# Fitting a minibinder to a mycobacterial nitroreductase

The starting design is an 88-residue minibinder with two helices joined by a long, acidic loop. It lies against a deazaflavin-dependent nitroreductase from Mycobacteroides.

Target: MPRGVGVLTTIGRKSGSPRVTYVKAVRDGDRAYLAAITGRHTLWVKNIQANPQVSLRLTDGTYSGAARPIAPGDPVYDAARERFCGVIHPFDYVENMFHRKGLPSRRKIIELHRAWFEGGAPLVVELDTRA

Starting binder: SSLRELLEEFLDMVEIMMKRYRNERETDREEDREDEEEEAEEESDDDDDDDDDDDDDDLLEEKLVSFEERMKRVLRFLRSLLQALQHQ

Folding the sequences together gives this model.
């Protein structure tokens, strides 16, 4: 599984069945930060709003946890934004080429991730690292 | 070979990126689910006016559709290259 990507499992709000999706995920200790590019109407965000219990597969293992949207007034927002925007993986350079003209750069990648975080729906997952 | 393995890994990463973006587009259709309930069973088989018109539109939604189209072309090219490498 590529670094910087997570496999998120949410509980379908109508079906009650697990729903599996790929997300950009940045780990920060016992937390992981996500962002839905198109905002809070994203299906998996709606599932989280109905049931915050999730499973998140990262490169070092699969964790259960509780996910929630975050807003600028949330105590974790600034740290989440900085971490989500600043952690860069090699494929981020490739991905950036599809979004911006010219050669990719660290600055362009940070700008894209900030646009996603601030213009979309950022979320935090509190990972259960004891299970 | 090393080149083939790198190409396969790259293709996997591009496909995962496309799946992430499709999940975002499903959001747009999910928001229209109450409206979708009226048209859902017929959407795939009937003429859909939106599919015919989206190439002429420069709105924000067009940005995501245009991105997906560019990625589809890249994937077709890379799949062709991988197939050529399999012929030695």
């Amino acid at each position: 599984m590529p670094r910087g990507v997570g496999v998120l499992t949410t509980i379908g709000r109508k079906s009650g069945s697990p729903r599996v999706t790929y997300v950009k995920a940045v780990r920060d200790g016992d937390r992981a930060y996500l962002a839905a590019i198109t905002g809070r109407h994203t299906l998996w965000v709606k599932n989280i709003q109905a049931n915050p219990q999730v499973s998140l597969r990262l490169t070092d293992g699969t964790y259960s946890g509780a996910a929630r949207p975050i807003a600028p007034g949330d105590p974790v927002y600034d740290a989440a934004r900085e971490r989500f925007c600043g952690v860069i993986h090699p494929f981020d350079y490739v991905e950036n080429m599809f979004h911006r003209k010219g050669l990719p750069s660290r600055r362009k990648i940070i700008e894209l991730h900030r646009a996603w975080f601030e213009g979309g729906a950022p979320l935090v997952v509190e990972l259960d690292t004891r299970a | 070979s090393s080149l083939r393995e790198l190409l396969e890994e790259f293709l996997d990463m591009v496909e995962i990126m496309m799946k992430r973006y499709r999940n975002e587009r499903e959001t747009d259709r999910e928001e229209d689910r109450e409206d979708e309930e009226e048209e859902a069973e017929e959407e795939s088989d009937d003429d859909d006016d939106d599919d015919d018109d989206d190439d002429d539109d420069d709105l924000l939604e067009e940005k995501l559709v245009s991105f997906e189209e560019r990625m589809k072309r890249v994937l077709r090219f890379l799949r062709s290259l991988l197939q050529a490498l399999q012929h030695q």

The binder's first helix makes most of the contacts. Its Phe10, Met13, Val14 and Met17 cover a greasy patch around the target's Phe91, while its Arg20, Tyr21 and Glu24 reach the target's Glu95, His99 and Thr38. The second helix rests on the target's Phe98. All structures and binding outcomes here come from computation, and none has been measured.

## 1. What happens when Met13 becomes isoleucine?

Swapping the binder's Met13 to Ile is predicted to be deleterious. Methionine lies against the target's Pro2 and Phe91, and the variant cannot be placed reliably. Isoleucine is also hydrophobic, but its branch near the backbone may fit less well than a flexible chain.

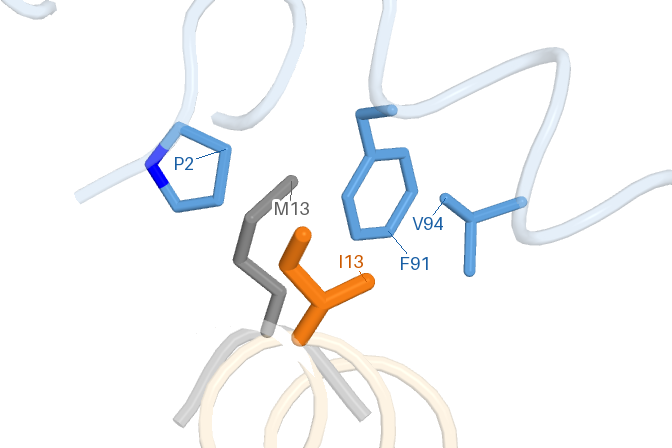
Met13 to Ile beside the target's Pro2, Phe91 and Val94, with the old side chain gray, the new one orange and target residues blue. Throughout, dashed lines are the polar contacts of just the one model drawn; the text goes by what most predictions agree on, which may be fewer bonds.

## 2. How do phenylalanines fare at 24 and 27?

With the binder's Glu24 and Thr27 both swapped to Phe, computed binding goes down sharply. Glu24 hydrogen-bonds to the target's Ile37, Thr38 and Thr42, and Thr27 touches its His41. The variant has no dependable pose. Two rings may crowd this target loop, though neither can be blamed alone.

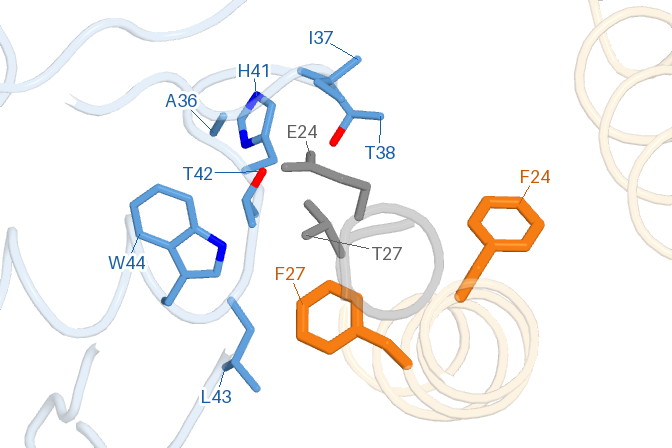
Glu24 to Phe and Thr27 to Phe, overlaid on the earlier pose near the target's Ile37, Thr38 and His41.

## 3. What does isoleucine do at 24?

The binder with Glu24 to Ile is predicted to bind worse, and its position becomes uncertain. Glu24 sits at the end of the first helix, close against the target's Ala36 and Ile37, where a branched side chain could be awkward.

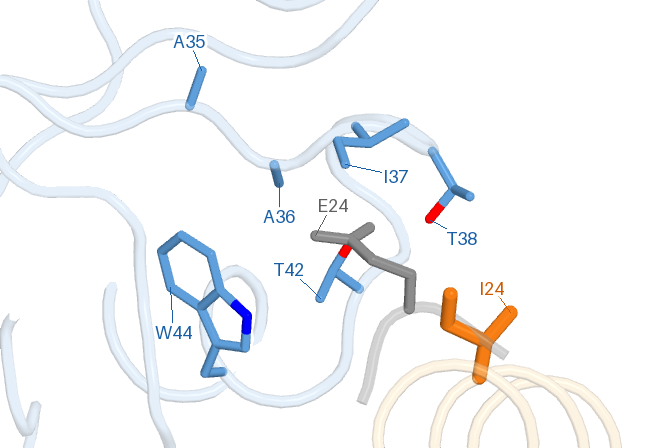
Glu24 to Ile, overlaid on the earlier pose by the target's Ala36, Ile37 and Thr38.

## 4. What about glycine at 24?

Computed binding goes down for the binder's Glu24 to Gly, again without a trustworthy pose. Glycine leaves no side chain to meet the target's Ile37, and its flexibility may loosen the end of the helix.

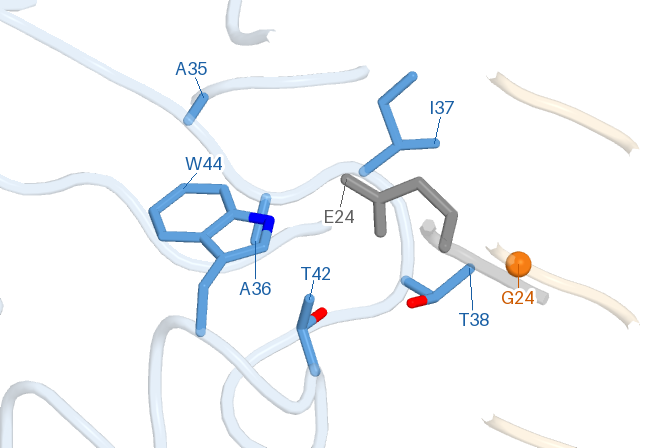
Glu24 to Gly, overlaid on the earlier pose near the target's Ile37 and Thr38.

## 5. How does serine fare at 24?

Swapping the binder's Glu24 to Ser is predicted to be deleterious. Serine could in principle hydrogen-bond to the target's Thr38, as glutamate does, but no clear arrangement emerges. Its weak preference for helices may count against it.

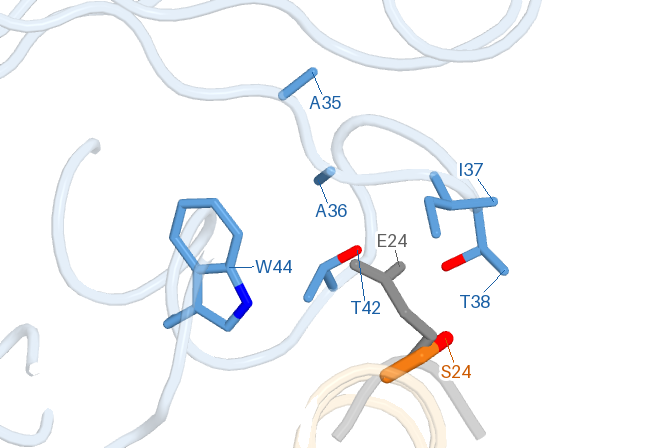
Serine replacing Glu24, overlaid on the earlier pose beside the target's Thr38 and Thr42.

## 6. What does alanine do at 24?

With Glu24 to Ala, the binder is predicted to bind better, and this becomes the best design so far. Alanine gives up glutamate's side-chain hydrogen bonds but still touches the target's Ile37 and keeps the backbone bond to Thr38. The binder's loop gains contacts too: Glu26 meets the target's Leu43, and Asp28 and Arg29 meet its His41.

The position seems to want something both small and helix-friendly. Isoleucine and phenylalanine are bulkier, while glycine and serine support helices poorly.

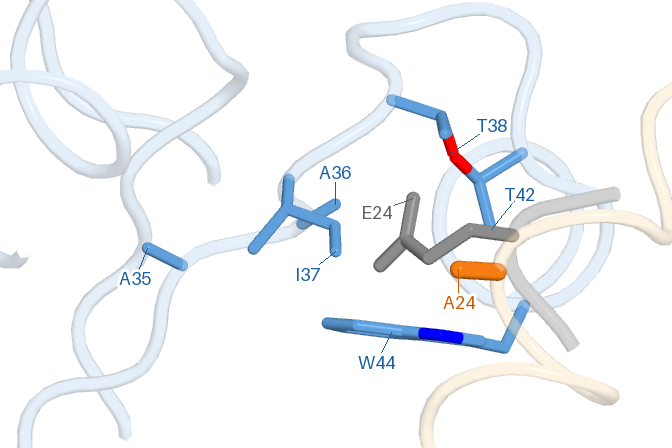
Glu24 to Ala beside the target's Ala36, Ile37 and Thr38.

## 7. What comes of histidine at 19 and phenylalanine at 60?

Pairing the binder's Lys19 to His with Leu60 to Phe sends computed binding far below the best design so far. Lys19 leans on the target's Tyr22, and Leu60, in the second helix, on its Thr38. Both swaps introduce rigid rings, but with no reliable pose the cause stays unclear.

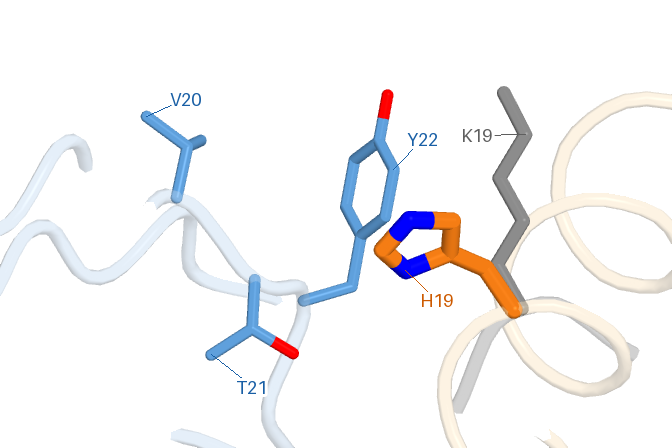
Lys19 to His near the target's Val20, Thr21 and Tyr22.

## 8. What changes with leucine at 17?

The binder's Met17 to Leu is predicted to be deleterious. Leucine keeps methionine's contacts with the target's Phe91, Glu95 and Phe98 and adds Val94. Its neighbors rearrange, however: the binder's Phe10 and Val14 leave Phe91, and its Met13 leaves Pro2. Despite new contacts nearby, the shifted packing may suit this version of the binder less well.

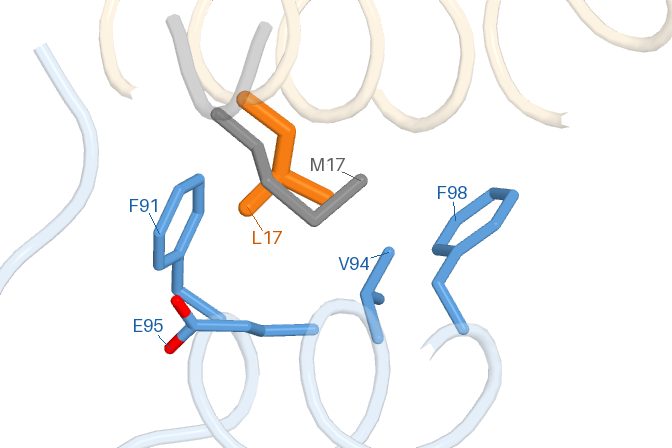
Met17 to Leu among the target's Phe91, Val94, Glu95 and Phe98.

## 9. What happens when Ile16 becomes alanine?

After the swap of Ile16 to Ala, the binder is predicted to bind much worse and finds no convincing seat. Isoleucine nestles among the target's Pro2, Val5 and Tyr22. A lone methyl group probably cannot fill that hydrophobic space.

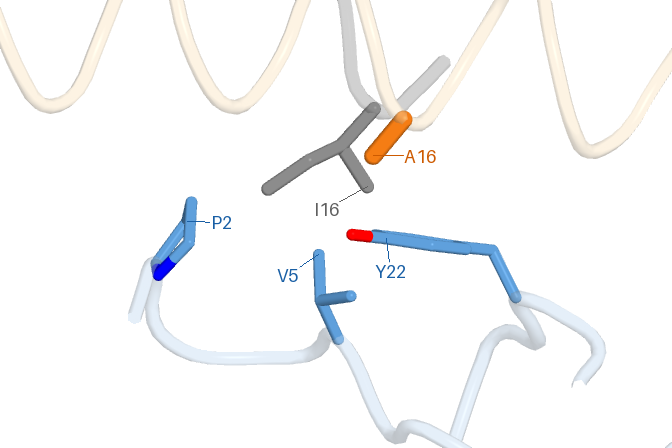
Ile16 to Ala facing the target's Pro2, Val5 and Tyr22.

## 10. How does methionine fare at 20?

Computed binding goes down steeply with the binder's Arg20 to Met. Arginine stretches along the target's Tyr22 and Val23 and forms a salt bridge with its Glu95. Methionine offers length without charge, but the variant's placement is too uncertain to show why it suffers here.

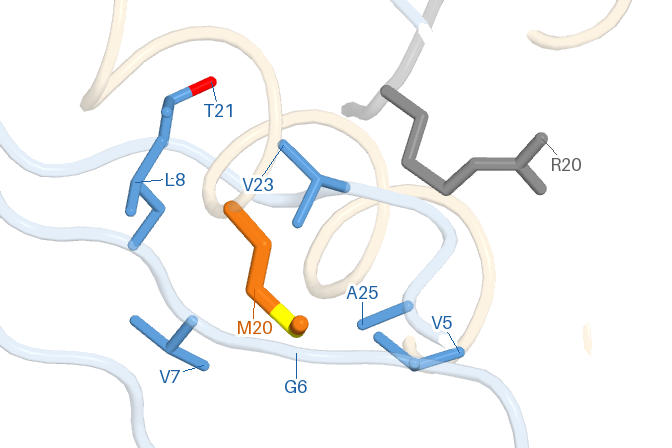
Arg20 to Met, overlaid on the earlier pose near the target's Val5, Thr21 and Val23.

## 11. What do glutamate at 21 and histidine at 29 bring?

Together, the binder's Tyr21 to Glu and Arg29 to His are predicted to be strongly deleterious, leaving no credible pose. Tyr21 touches the target's Ile37 and hydrogen-bonds to its Glu95 and His99, while Arg29 rests on its His41. A new negative charge beside Glu95 is a plausible cause, but the pair cannot be separated.

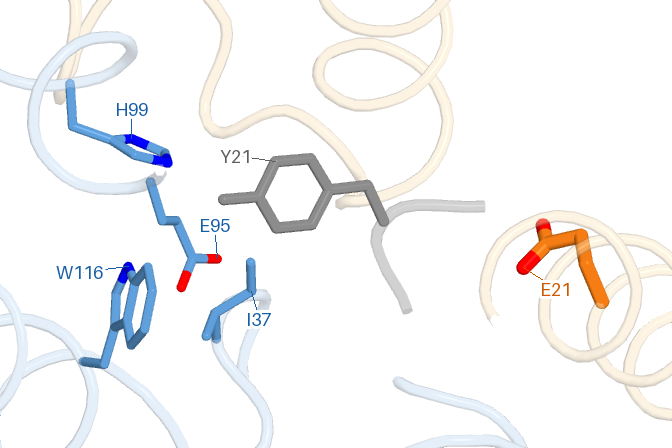
Tyr21 to Glu near the target's Ile37, Glu95 and His99.

## 12. What comes of glutamate at 12 and isoleucine at 67?

The binder carrying Asp12 to Glu and Phe67 to Ile is predicted to bind better, and both swaps are kept. Asp12 has no lasting contact, whereas the longer glutamate just grazes the target's Met1. In the second helix, Phe67 touches the target's Phe98, and isoleucine reaches His99 as well. The binder's Ile16 also picks up the target's Phe91, although its Phe10 and Val14 lose it. Either swap could be responsible for the gain.

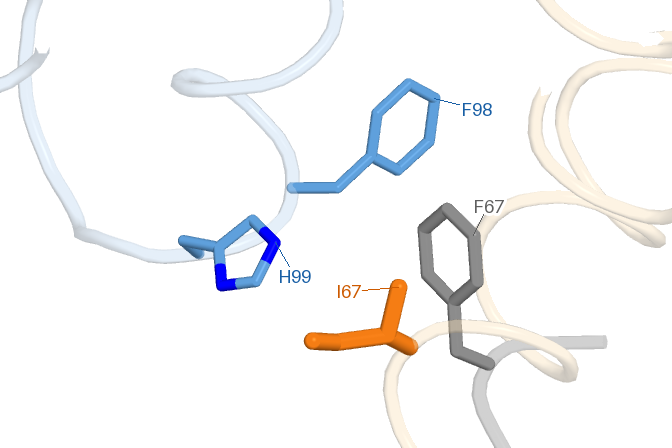
Phe67 to Ile beside the target's Phe98 and His99.

## 13. What does threonine do at 17?

Computed binding goes down when the binder's Met17 is swapped to Thr. Threonine keeps contact with the target's Glu95 but loses Phe91 and Phe98, and the binder's loop loses contacts with the target's Leu43 and Lys46. A short, polar side chain probably cannot span the two aromatic rings.

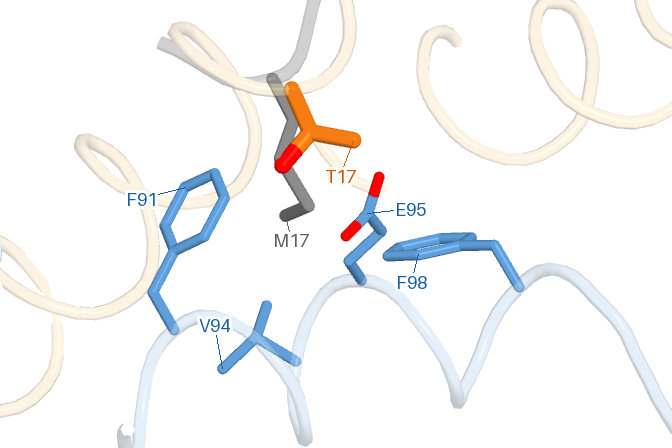
Met17 to Thr among the target's Phe91, Glu95 and Phe98.

## 14. How does leucine at 17 fare in the current design?

This time the binder's Met17 to Leu is predicted to be neutral, and methionine stays. Leucine again reaches the target's Phe91, Val94, Glu95 and Phe98, and a few loop contacts fall away. The binder's Phe10 and Val14 have already left Phe91, which may be why the swap costs less than in step 8.

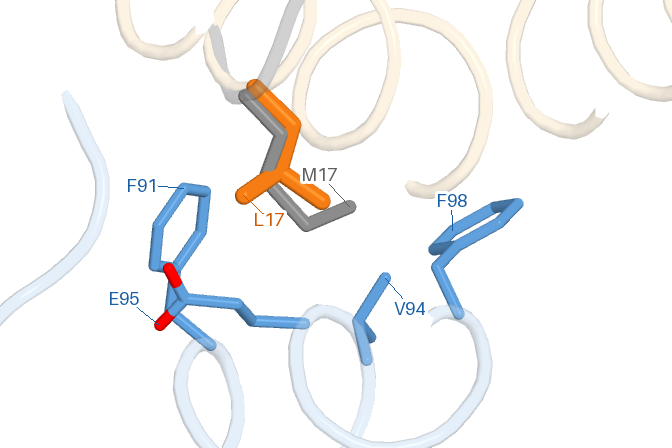
Met17 to Leu beside the target's Phe91, Val94 and Phe98.

## 15. How does methionine at 20 fare in the current design?

Now the binder's Arg20 to Met is predicted to be beneficial, and it is carried forward. Methionine gives up the salt bridge to the target's Glu95 and the contact with Trp116, which the binder's Tyr21 picks up. It keeps the target's Tyr22 and Val23 and adds Phe91, hydrophobic neighbors that suit an uncharged chain.

Only the swaps at 12 and 67 separate this variant from the one in step 10. The effect of methionine evidently depends on them, though the contacts do not show how.

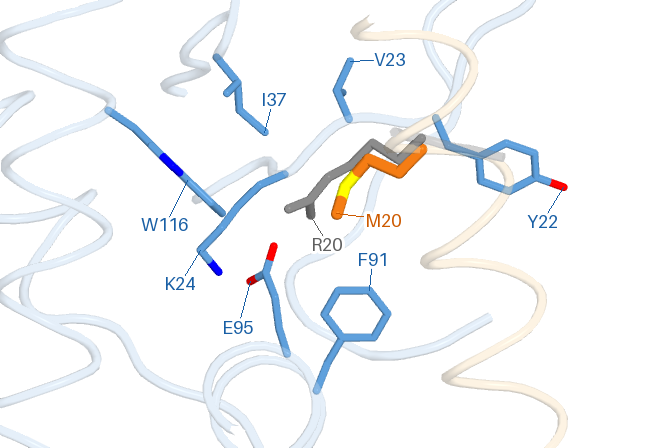
Arg20 to Met among the target's Tyr22, Val23, Phe91 and Glu95.

## 16. What do leucine at 10 and aspartate at 39 bring?

Computed binding goes up with the binder's Phe10 to Leu and Glu39 to Asp, so both stay. Leucine meets the target's Val94 just as phenylalanine does, and loop position 39 has no consistent partner before or after. The contacts do not explain the gain or assign it to either swap.

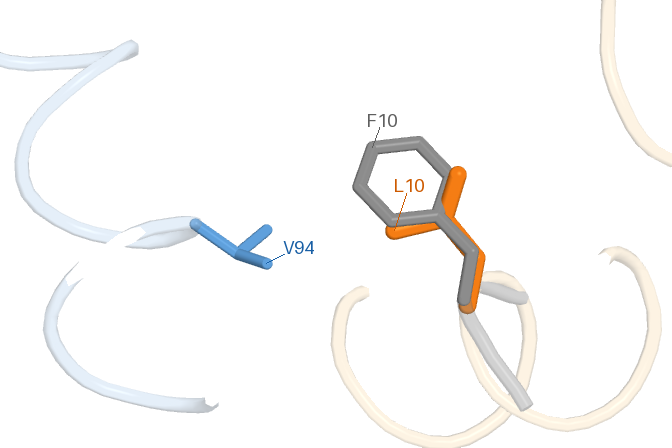
Phe10 to Leu next to the target's Val94.

## 17. What comes of glutamate at 57 and lysine at 60?

With Asp57 to Glu and Leu60 to Lys, both in the second helix, the binder is predicted to bind worse. Position 57 makes no lasting contact either way, while lysine loses leucine's contact with the target's Thr38. That loss may matter, though neither swap is tested alone.

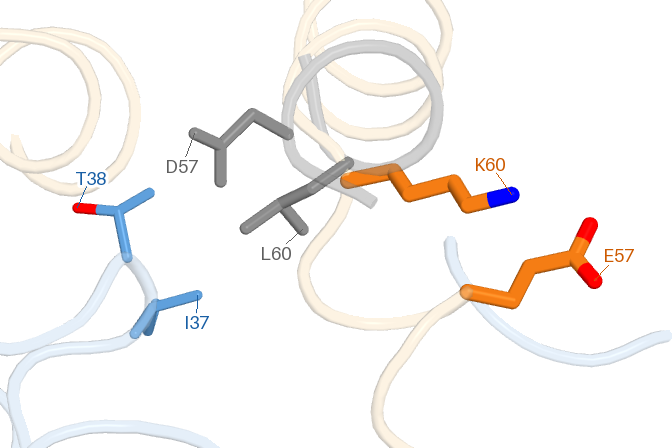
Leu60 to Lys and Asp57 to Glu near the target's Ile37 and Thr38.

## 18. What happens when Tyr21 becomes lysine?

The binder's Tyr21 to Lys is predicted to be deleterious. Lysine forms a salt bridge with the target's Glu95 and still hydrogen-bonds to His99, but it loses Ile37, and some binder loop contacts with the target's His41 and Lys46 go too. A complementary charge apparently cannot replace a ring that supplies both packing and hydrogen bonds.

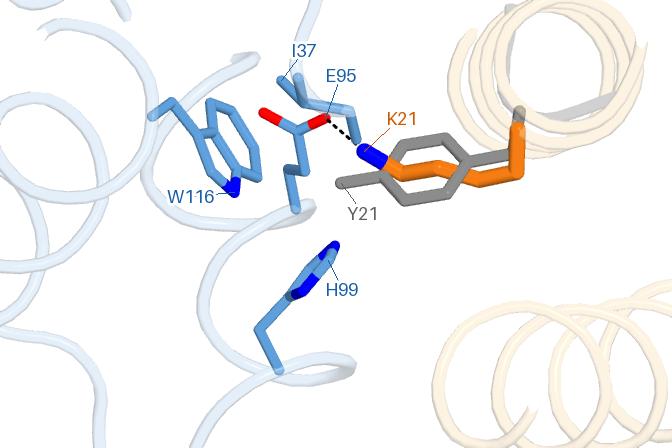
Tyr21 to Lys among the target's Ile37, Glu95 and His99.

## What this target wants

The best design overall comes from step 16 and carries Phe10 to Leu, Asp12 to Glu, Arg20 to Met, Glu24 to Ala, Glu39 to Asp and Phe67 to Ile. It is predicted to bind far better than the start, with a confidently modelled interface.

Final binder: SSLRELLEELLEMVEIMMKMYRNARETDREEDREDEEEDAEEESDDDDDDDDDDDDDDLLEEKLVSIEERMKRVLRFLRSLLQALQHQ

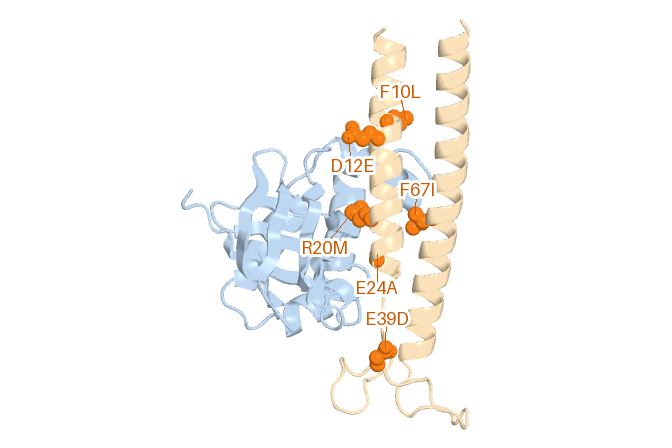
The final complex, with the target pale blue, the binder pale orange and the side chains that differ from the start as orange spheres.

The predictions favor a hydrophobic face on the binder's first helix: flexible Met13 against the target's Pro2 and Phe91, bulky Ile16 against Pro2 and Tyr22, and methionine or, in the later design, leucine at 17 between Phe91 and Phe98. Methionine at binder position 20 extends this face, but is favored only once Glu12 and Ile67 are present.

They also favor the binder's Tyr21, bonded to the target's Glu95 and His99, and a small, helix-forming alanine at 24, with the following loop against the target's His41 and Leu43. On the second helix, the binder's Leu60 meets the target's Thr38, Ile67 meets His99, and Arg70, Met71 and Val74 cover Phe98, though those last three are never varied.

In the binder, the predictions discourage isoleucine at 13, shrinking 16 or 17, a charge at 21, and bulky or helix-weakening residues at 24.